# Mutating a minibinder against the ubiquinol-cytochrome C chaperone

The target is the ubiquinol-cytochrome C chaperone from Alphaproteobacteria.

Target sequence: MKFFAKRLEQTTERRVYELIVAQARQPWFYADLQVPDSVEGRYEMIMLHCFMVFERLSGTGSAADAFSQLVFDELFKDMDRSLRELGVGDLAVGKKVRKMAEMFYGRSEAYRAALANEAVDHGAELKGALERNVYDGTAPANGLDQLARYVVQLRDCLVDHEIDPILAGELKFPEPGSSNYAHAG

Starting binder sequence: MTPPELAEALADAMFRLYDEDGRPDPDEVIERVREIFSSELADPEARSLFDIVARFFRAYVRLQEE

Modelled complex:
Amino acid sequence: MKFFAKRLEQTTERRVYELIVAQARQPWFYADLQVPDSVEGRYEMIMLHCFMVFERLSGTGSAADAFSQLVFDELFKDMDRSLRELGVGDLAVGKKVRKMAEMFYGRSEAYRAALANEAVDHGAELKGALERNVYDGTAPANGLDQLARYVVQLRDCLVDHEIDPILAGELKFPEPGSSNYAHAG
Amino acid sequence: MTPPELAEALADAMFRLYDEDGRPDPDEVIERVREIFSSELADPEARSLFDIVARFFRAYVRLQEE
Repeated sequence: MKFFAKRLEQTTERRVYELIVAQARQPWFYADLQVPDSVEGRYEMIMLHCFMVFERLSGTGSAADAFSQLVFDELFKDMDRSLRELGVGDLAVGKKVRKMAEMFYGRSEAYRAALANEAVDHGAELKGALERNVYDGTAPANGLDQLARYVVQLRDCLVDHEIDPILAGELKFPEPGSSNYAHAG
Repeated sequence: MTPPELAEALADAMFRLYDEDGRPDPDEVIERVREIFSSELADPEARSLFDIVARFFRAYVRLQEE
């Protein structure tokens, strides 16, 4: 009997989700960019990274669609747990799904529109979306500028990824603090 | 219909049909709801919202199976 099955008990989609969470929790975002180090702020960063990965997978085939849903299931488990801890978990099931879908749709559409316009407005719309969603309407200008540049770098990094490696659990993110050094990690 | 109203109608339809049909595979429910809302889903923005609601519906159903 082969025990490498224990290593495989962590699904590929769980591994990708954990890579997303690990990146979203890099201290640089909170200590240097002053993203609120609260349950809400940490969660907004996870959702932002998930959106960017889902956008890369979107429209690339049925295998990528299925994998994207499996990663989304992991995000949903965390969202559901967090809502229960905040006292929101007792809503009727339809209202709970509606509320989560509206929130995720609104954030996704704002980021998609902003990134589509990024070269034209030099990131102004993207900064607006990040300030509202991540900083709860109040952001230090330097932190906001750096976060917007990071998000553009994240998009460009993901565009360079091939699909099949992502589906196999291989995902790399931009280095935090890229202006001062390259962190090979 | 506004996006919040559409999201509510879609989620309500998915969970109602899921319960009424004895909790079938969620993709069967999603396709039935797509047919019911076919006129609304002619709008690309409505289709994008539908896909997100369907993602949450699938995730919820799968969590209940654990």

Every structure and outcome here is computed, and none has been measured.

## Step 1: Ala7 to Asp and Arg62 to Ala

This pair of binder mutations is predicted to be damaging, so the starting design remains the current lead. Asp7 brings a negative charge near the target's Glu102, while Ala62 gives up arginine's salt bridge to the target's Asp73. Either could explain the loss.

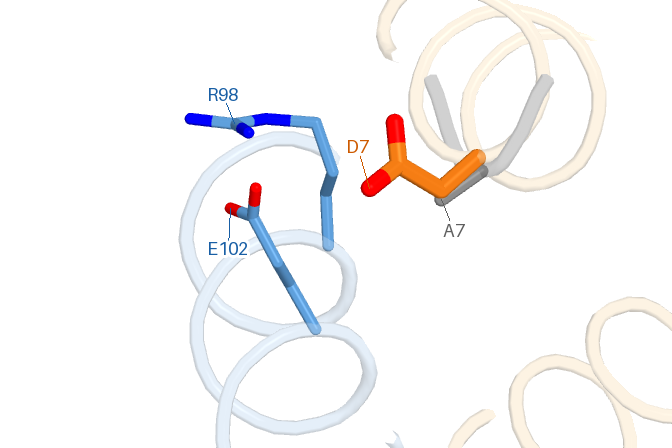
Ala7 to Asp near target Arg98 and Glu102, with the old side chain gray, the new one orange and target residues blue. Only one of the repeated predictions is pictured each time, with dashes for its possible hydrogen bonds; the text counts only contacts that most of the models share.

## Step 2: Phe56 to Lys and Leu63 to Phe

The modelled interface deteriorates sharply, and both mutations are dropped. In the current lead, Phe56 on helix 3 nestles among the target's Phe72, Phe76, Met79, Met100, Ala101 and Phe104, and Leu63 meets target Phe76 and Asp80. The variant cannot be placed reliably, possibly because burying lysine's charge is costly.

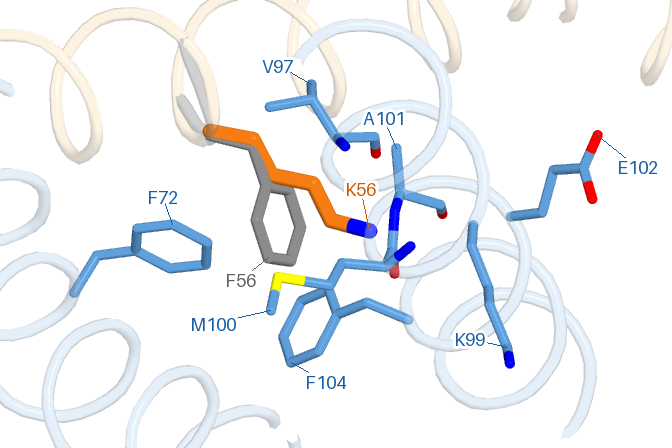
Phe56 to Lys, overlaid on the earlier pose, near target Phe72, Met100 and Phe104.

## Step 3: Leu49 to Val and Phe56 to Tyr

The variant is a poorer predicted binder and is set aside. Val49 keeps leucine's contact with target Tyr105. Tyr56 reaches target Val97 but loses Phe72, Met79, Ala101 and Phe104, suggesting that its hydroxyl fits this nonpolar pocket badly.

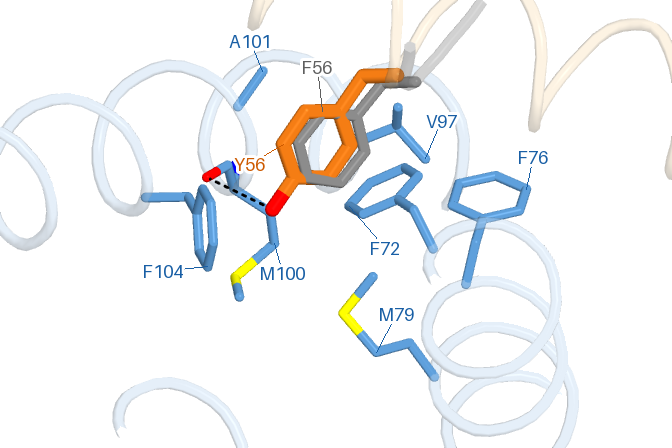
Phe56 to Tyr among target Phe72, Phe76, Val97 and Met100.

## Step 4: Phe56 to Val and Ala59 to Ile

Together these are predicted to be severely damaging and are discarded. No dependable pose emerges. Valine may underfill the Phe56 pocket, while isoleucine may crowd the spot where Ala59 lies against the target's Phe72, Asp73 and Phe76.

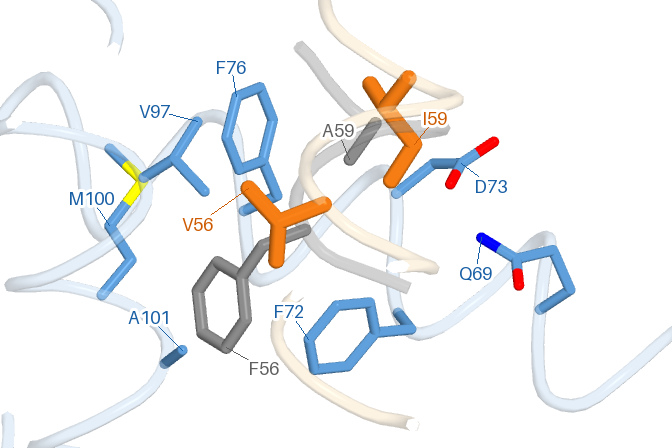
Phe56 to Val and Ala59 to Ile beside target Phe72, Asp73 and Phe76.

## Step 5: Ala11 to Phe

The modelled interface improves, making this the current lead. Ala11 on helix 1 only grazes the target, whereas the ring rests against its Val97, Arg98 and Ala101, probably burying more nonpolar surface. The binder's Asp12 also gains a salt bridge to target Arg98, and Phe56 now reaches target Val97.

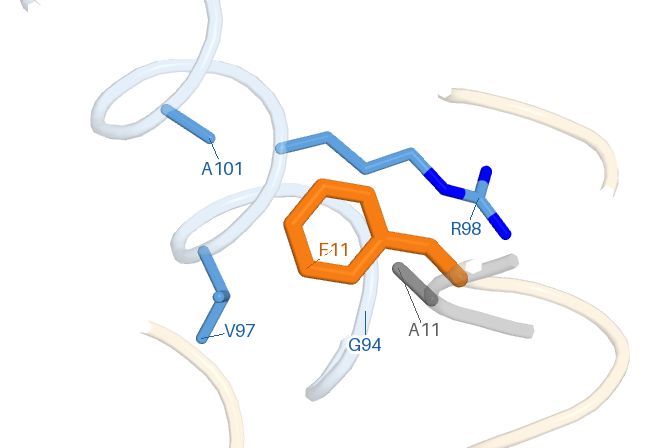
Ala11 to Phe beside target Val97, Arg98 and Ala101.

## Step 6: Phe56 to Ala

This single mutation gives a much poorer predicted binder and is rejected. Of the target's pocket residues, alanine reaches only Phe72 and Ala101, and the binder's Arg55 loses its hydrogen bonds to target Ser68. In this design, the ring appears to anchor helix 3.

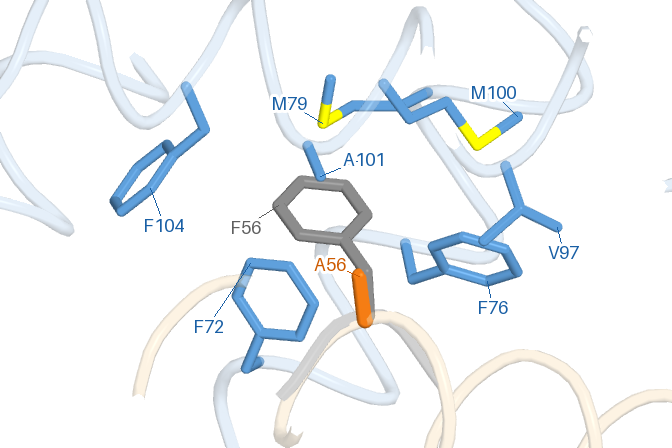
Phe56 to Ala among target Phe72, Phe76, Met100 and Phe104.

## Step 7: Pro4 to Lys and Arg55 to Met

The pair is predicted to be advantageous, and both join the current lead. Pro4 has no consistent partner, but Lys4 forms a salt bridge with target Glu102. Met55 trades arginine's hydrogen bonds to target Ser68 for nonpolar contact with Phe104, while retaining Phe72 and a backbone hydrogen bond to Gln69. The gain could come from either mutation.

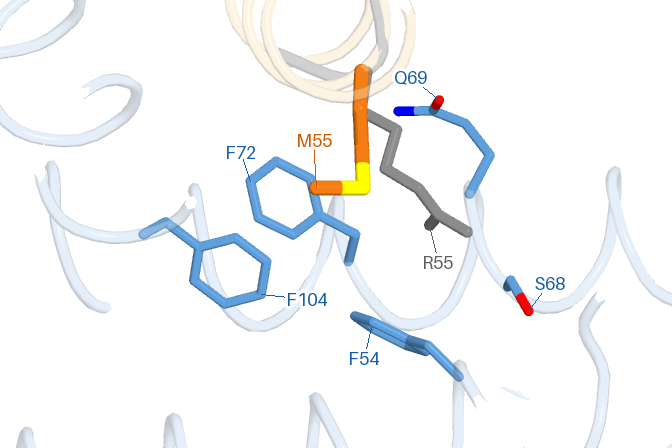
Arg55 to Met near target Ser68, Gln69, Phe72 and Phe104.

## Step 8: Leu49 to Met and Arg62 to Phe

Here the modelled interface deteriorates, so neither is kept. Met49 still touches target Tyr105. Phe62 lies against target Asp73 but cannot replace arginine's salt bridge, a loss shared with step 1 that suggests the charge matters.

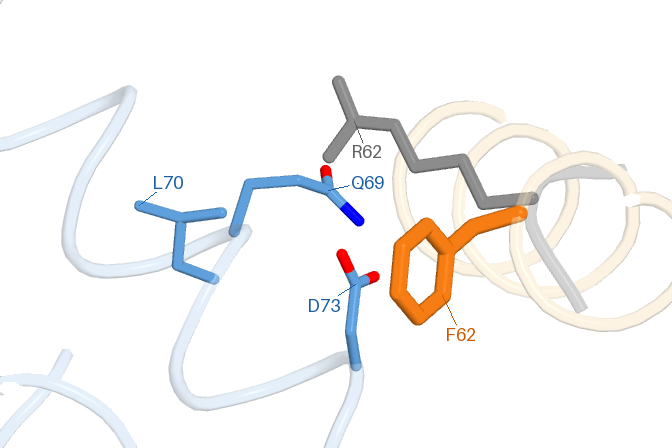
Arg62 to Phe near target Gln69, Leu70 and Asp73.

## Step 9: Phe56 to Ile and Leu63 to Arg

A much poorer predicted binder results, and the current lead stands. Ile56 is nonpolar, yet retains only target Phe72 and Ala101, so shape probably matters too. Arg63 gains a salt bridge to target Asp80, but also approaches the like-charged Arg84.

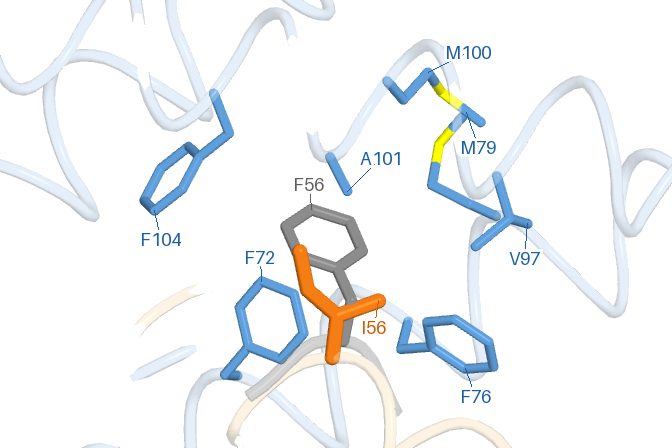
Phe56 to Ile among target Phe72, Phe76, Ala101 and Phe104.

## Step 10: Ile52 to Lys and Glu66 to Lys

These mutations are predicted to be highly damaging and are not retained. Lys52 keeps target Tyr105 but loses isoleucine's contact with Phe104 and brings positive charge near Arg112. Reversing the charge at the binder's terminal position 66 removes its salt bridge to target Lys77.

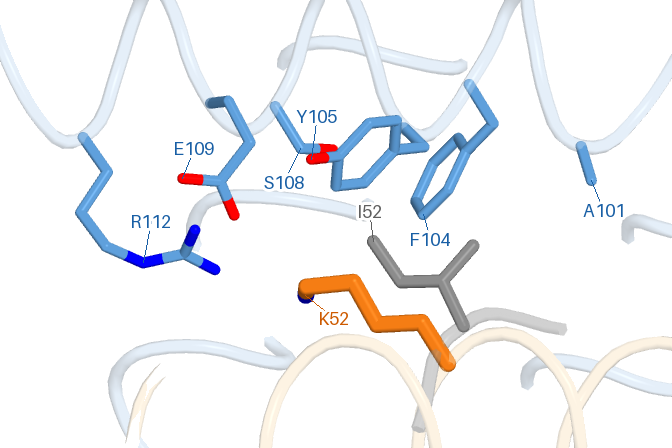
Ile52 to Lys near target Phe104, Tyr105 and Arg112.

## Step 11: Met55 to Ala and Glu66 to Trp

The modelled interface deteriorates greatly, leaving the current lead unchanged. Ala55 keeps target Gln69 and Phe72 but falls short of Phe104. Trp66 forfeits the salt bridge to target Lys77 and finds no lasting replacement.

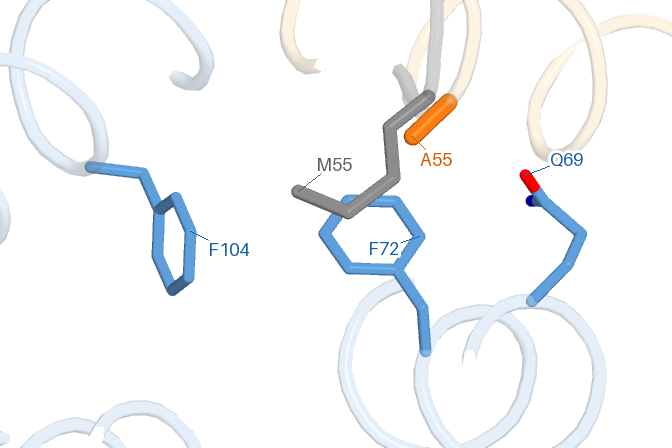
Met55 to Ala beside target Gln69, Phe72 and Phe104.

## Step 12: Ser48 to Glu and Ala59 to Gln

The combination is predicted to be severely damaging and is dropped. Glu48 swaps serine's hydrogen bond to target Glu109 for a salt bridge to Arg112, and Gln59 adds a hydrogen bond to target Asp73. However, the binder's Met55, Tyr60 and Glu66 lose target Phe104, Phe76 and Lys77, respectively. The bulkier residue 59 may be displacing helix 3.

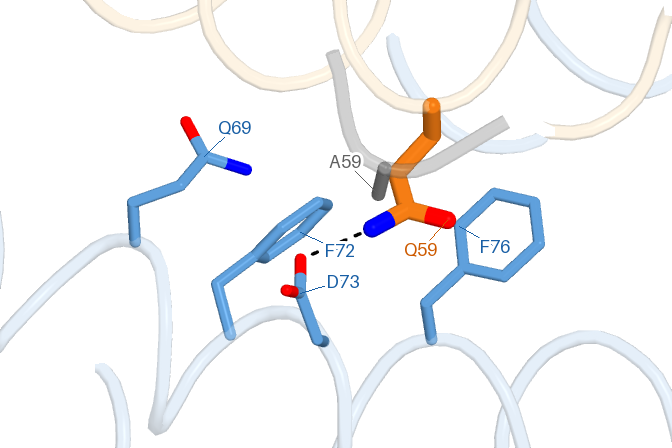
Ala59 to Gln against target Phe72, Asp73 and Phe76.

## Step 13: Asp12 to Leu and Ala59 to Lys

This variant is a far poorer predicted binder and is discarded. Its placement is too uncertain to read contacts from. Leucine cannot reproduce Asp12's salt bridge to target Arg98, and lysine may be too large for position 59.

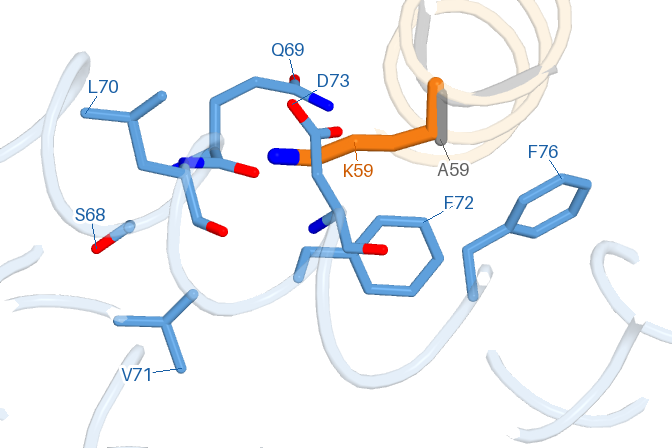
Ala59 to Lys, overlaid on the earlier pose, near target Phe72, Asp73 and Phe76.

## Step 14: Ala7 to Leu and Ser48 to Arg

With these mutations the modelled interface improves, and both enter the current lead. Ala7 lacks a stable contact, while Leu7 reaches the target's Arg98, Ala101 and Glu102. Arg48 replaces a hydrogen bond to target Glu109 with a salt bridge, though it lies against the like-charged Arg112. The binder's Glu45 also gains a hydrogen bond to target Tyr105, while nearing the acidic Glu109. Neither mutation can be credited alone.

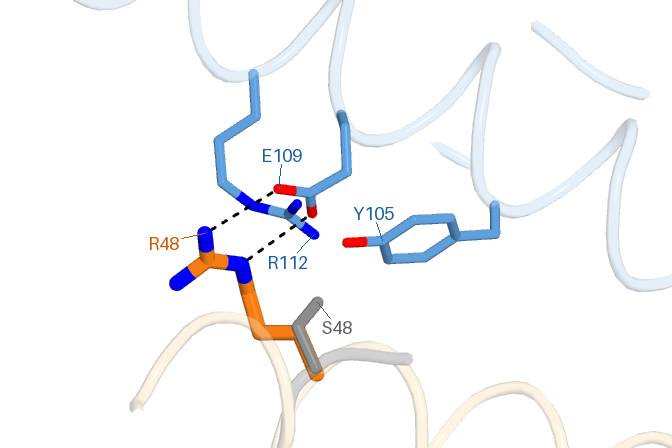
Ser48 to Arg near target Tyr105, Glu109 and Arg112.

## Step 15: Tyr60 to Phe and Leu63 to Met

The pair is predicted to be tolerated but brings no gain, so it is not adopted. Phe60 preserves contact with the target's Phe76, Val93 and Val97, suggesting that the hydroxyl is dispensable. Met63 keeps target Phe76 and Asp80 and adds Lys77.

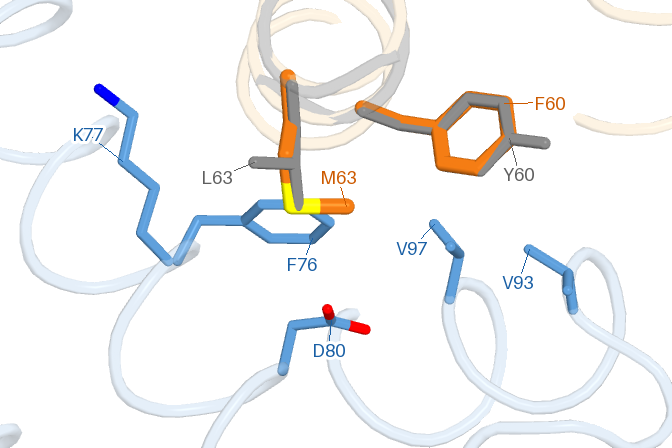
Tyr60 to Phe and Leu63 to Met near target Phe76, Asp80 and Val93.

## Step 16: Phe11 to Gly and Met55 to Phe

The modelled interface deteriorates steeply, and both are rejected. Gly11 gives up the ring's contacts, merely brushing target Arg98, and may also destabilize helix 1. Phe55 lies against target Ser68, Gln69 and Phe72 but misses Phe104, which methionine reaches.

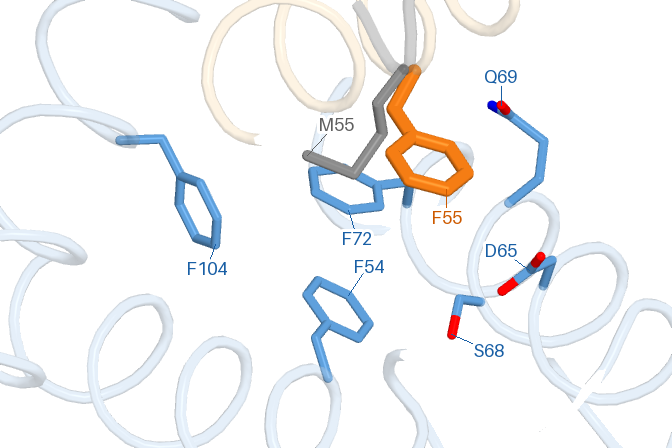
Met55 to Phe near target Ser68, Gln69, Phe72 and Phe104.

## Step 17: Asp27 to Glu

This mutation is predicted to be neutral, and the current lead stays. Neither side chain on helix 2 makes lasting contact with the target, and the charge is unchanged.

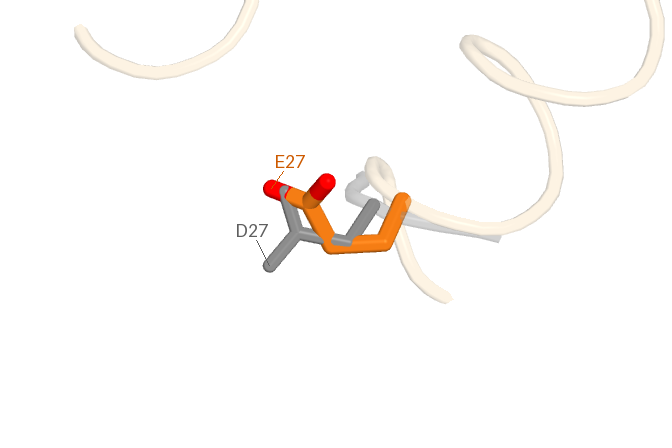
Asp27 to Glu, with no target residue close enough to draw.

## Step 18: Glu45 to Pro and Phe56 to Ala

The two together are predicted to be tolerated, with no gain, and are not kept. Pro45 loses the hydrogen bond to target Tyr105 but removes a negative charge near Glu109. Ala56 retains only target Phe72. The contacts do not explain why losing the ring is so much milder than in step 6; Pro45 or the mutations adopted since might compensate.

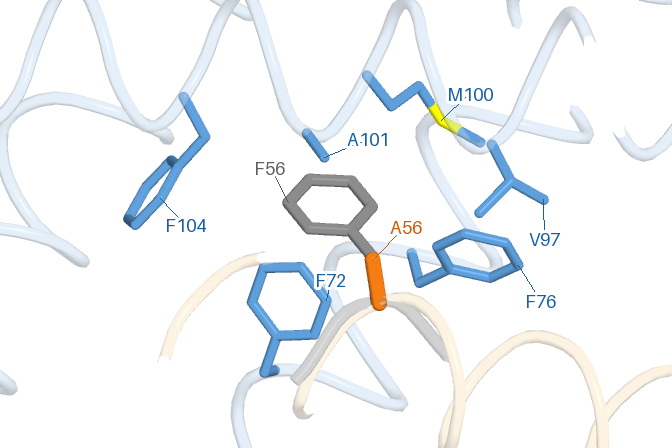
Phe56 to Ala among target Phe72, Phe76, Val97 and Phe104.

## The resulting design

The best design is the one from step 14, carrying Pro4 to Lys, Ala7 to Leu, Ala11 to Phe, Ser48 to Arg and Arg55 to Met. It is a far better predicted binder than the start, with a confidently modelled interface.

Final binder sequence: MTPKELLEALFDAMFRLYDEDGRPDPDEVIERVREIFSSELADPEARRLFDIVAMFFRAYVRLQEE

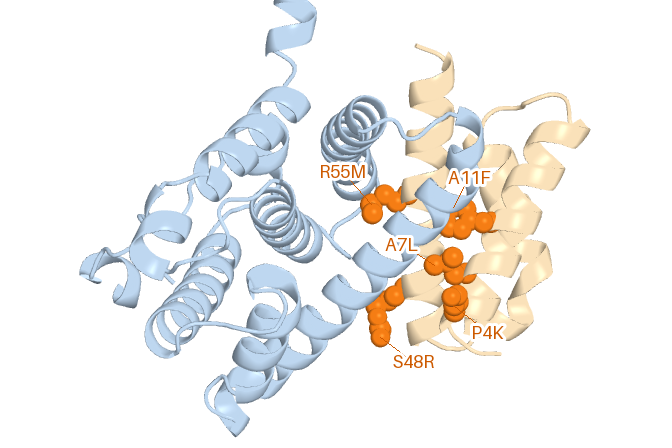
The final complex, with the target pale blue, the binder pale orange and side chains that differ from the start as orange spheres.

## What this target wants from a binder

The predictions favor a nonpolar center on binder helix 3, covering the target's Phe72, Phe76, Met100 and Phe104. Phe suits binder position 56 best, although step 18 shows it is not always indispensable. Around it, they favor Ile52, Met55, an aromatic ring at 60, Leu or Met at 63, and a small Ala59. On helix 1, Phe11 against target Val97, Arg98 and Ala101 is the only gain isolated to one mutation, and Leu7 extends that patch.

At the rim, the predictions favor complementary charges: binder Arg62 for target Asp73, Glu66 for Lys77, Asp12 for Arg98, Arg48 for Glu109 and possibly Lys4 for Glu102. They disfavor lysine at binder positions 52 and 56, bulk at 59, glycine at 11, an acid at 7 and losing the salt bridges at 62 and 66. Most of these preferences are inferred from paired mutations and remain tentative.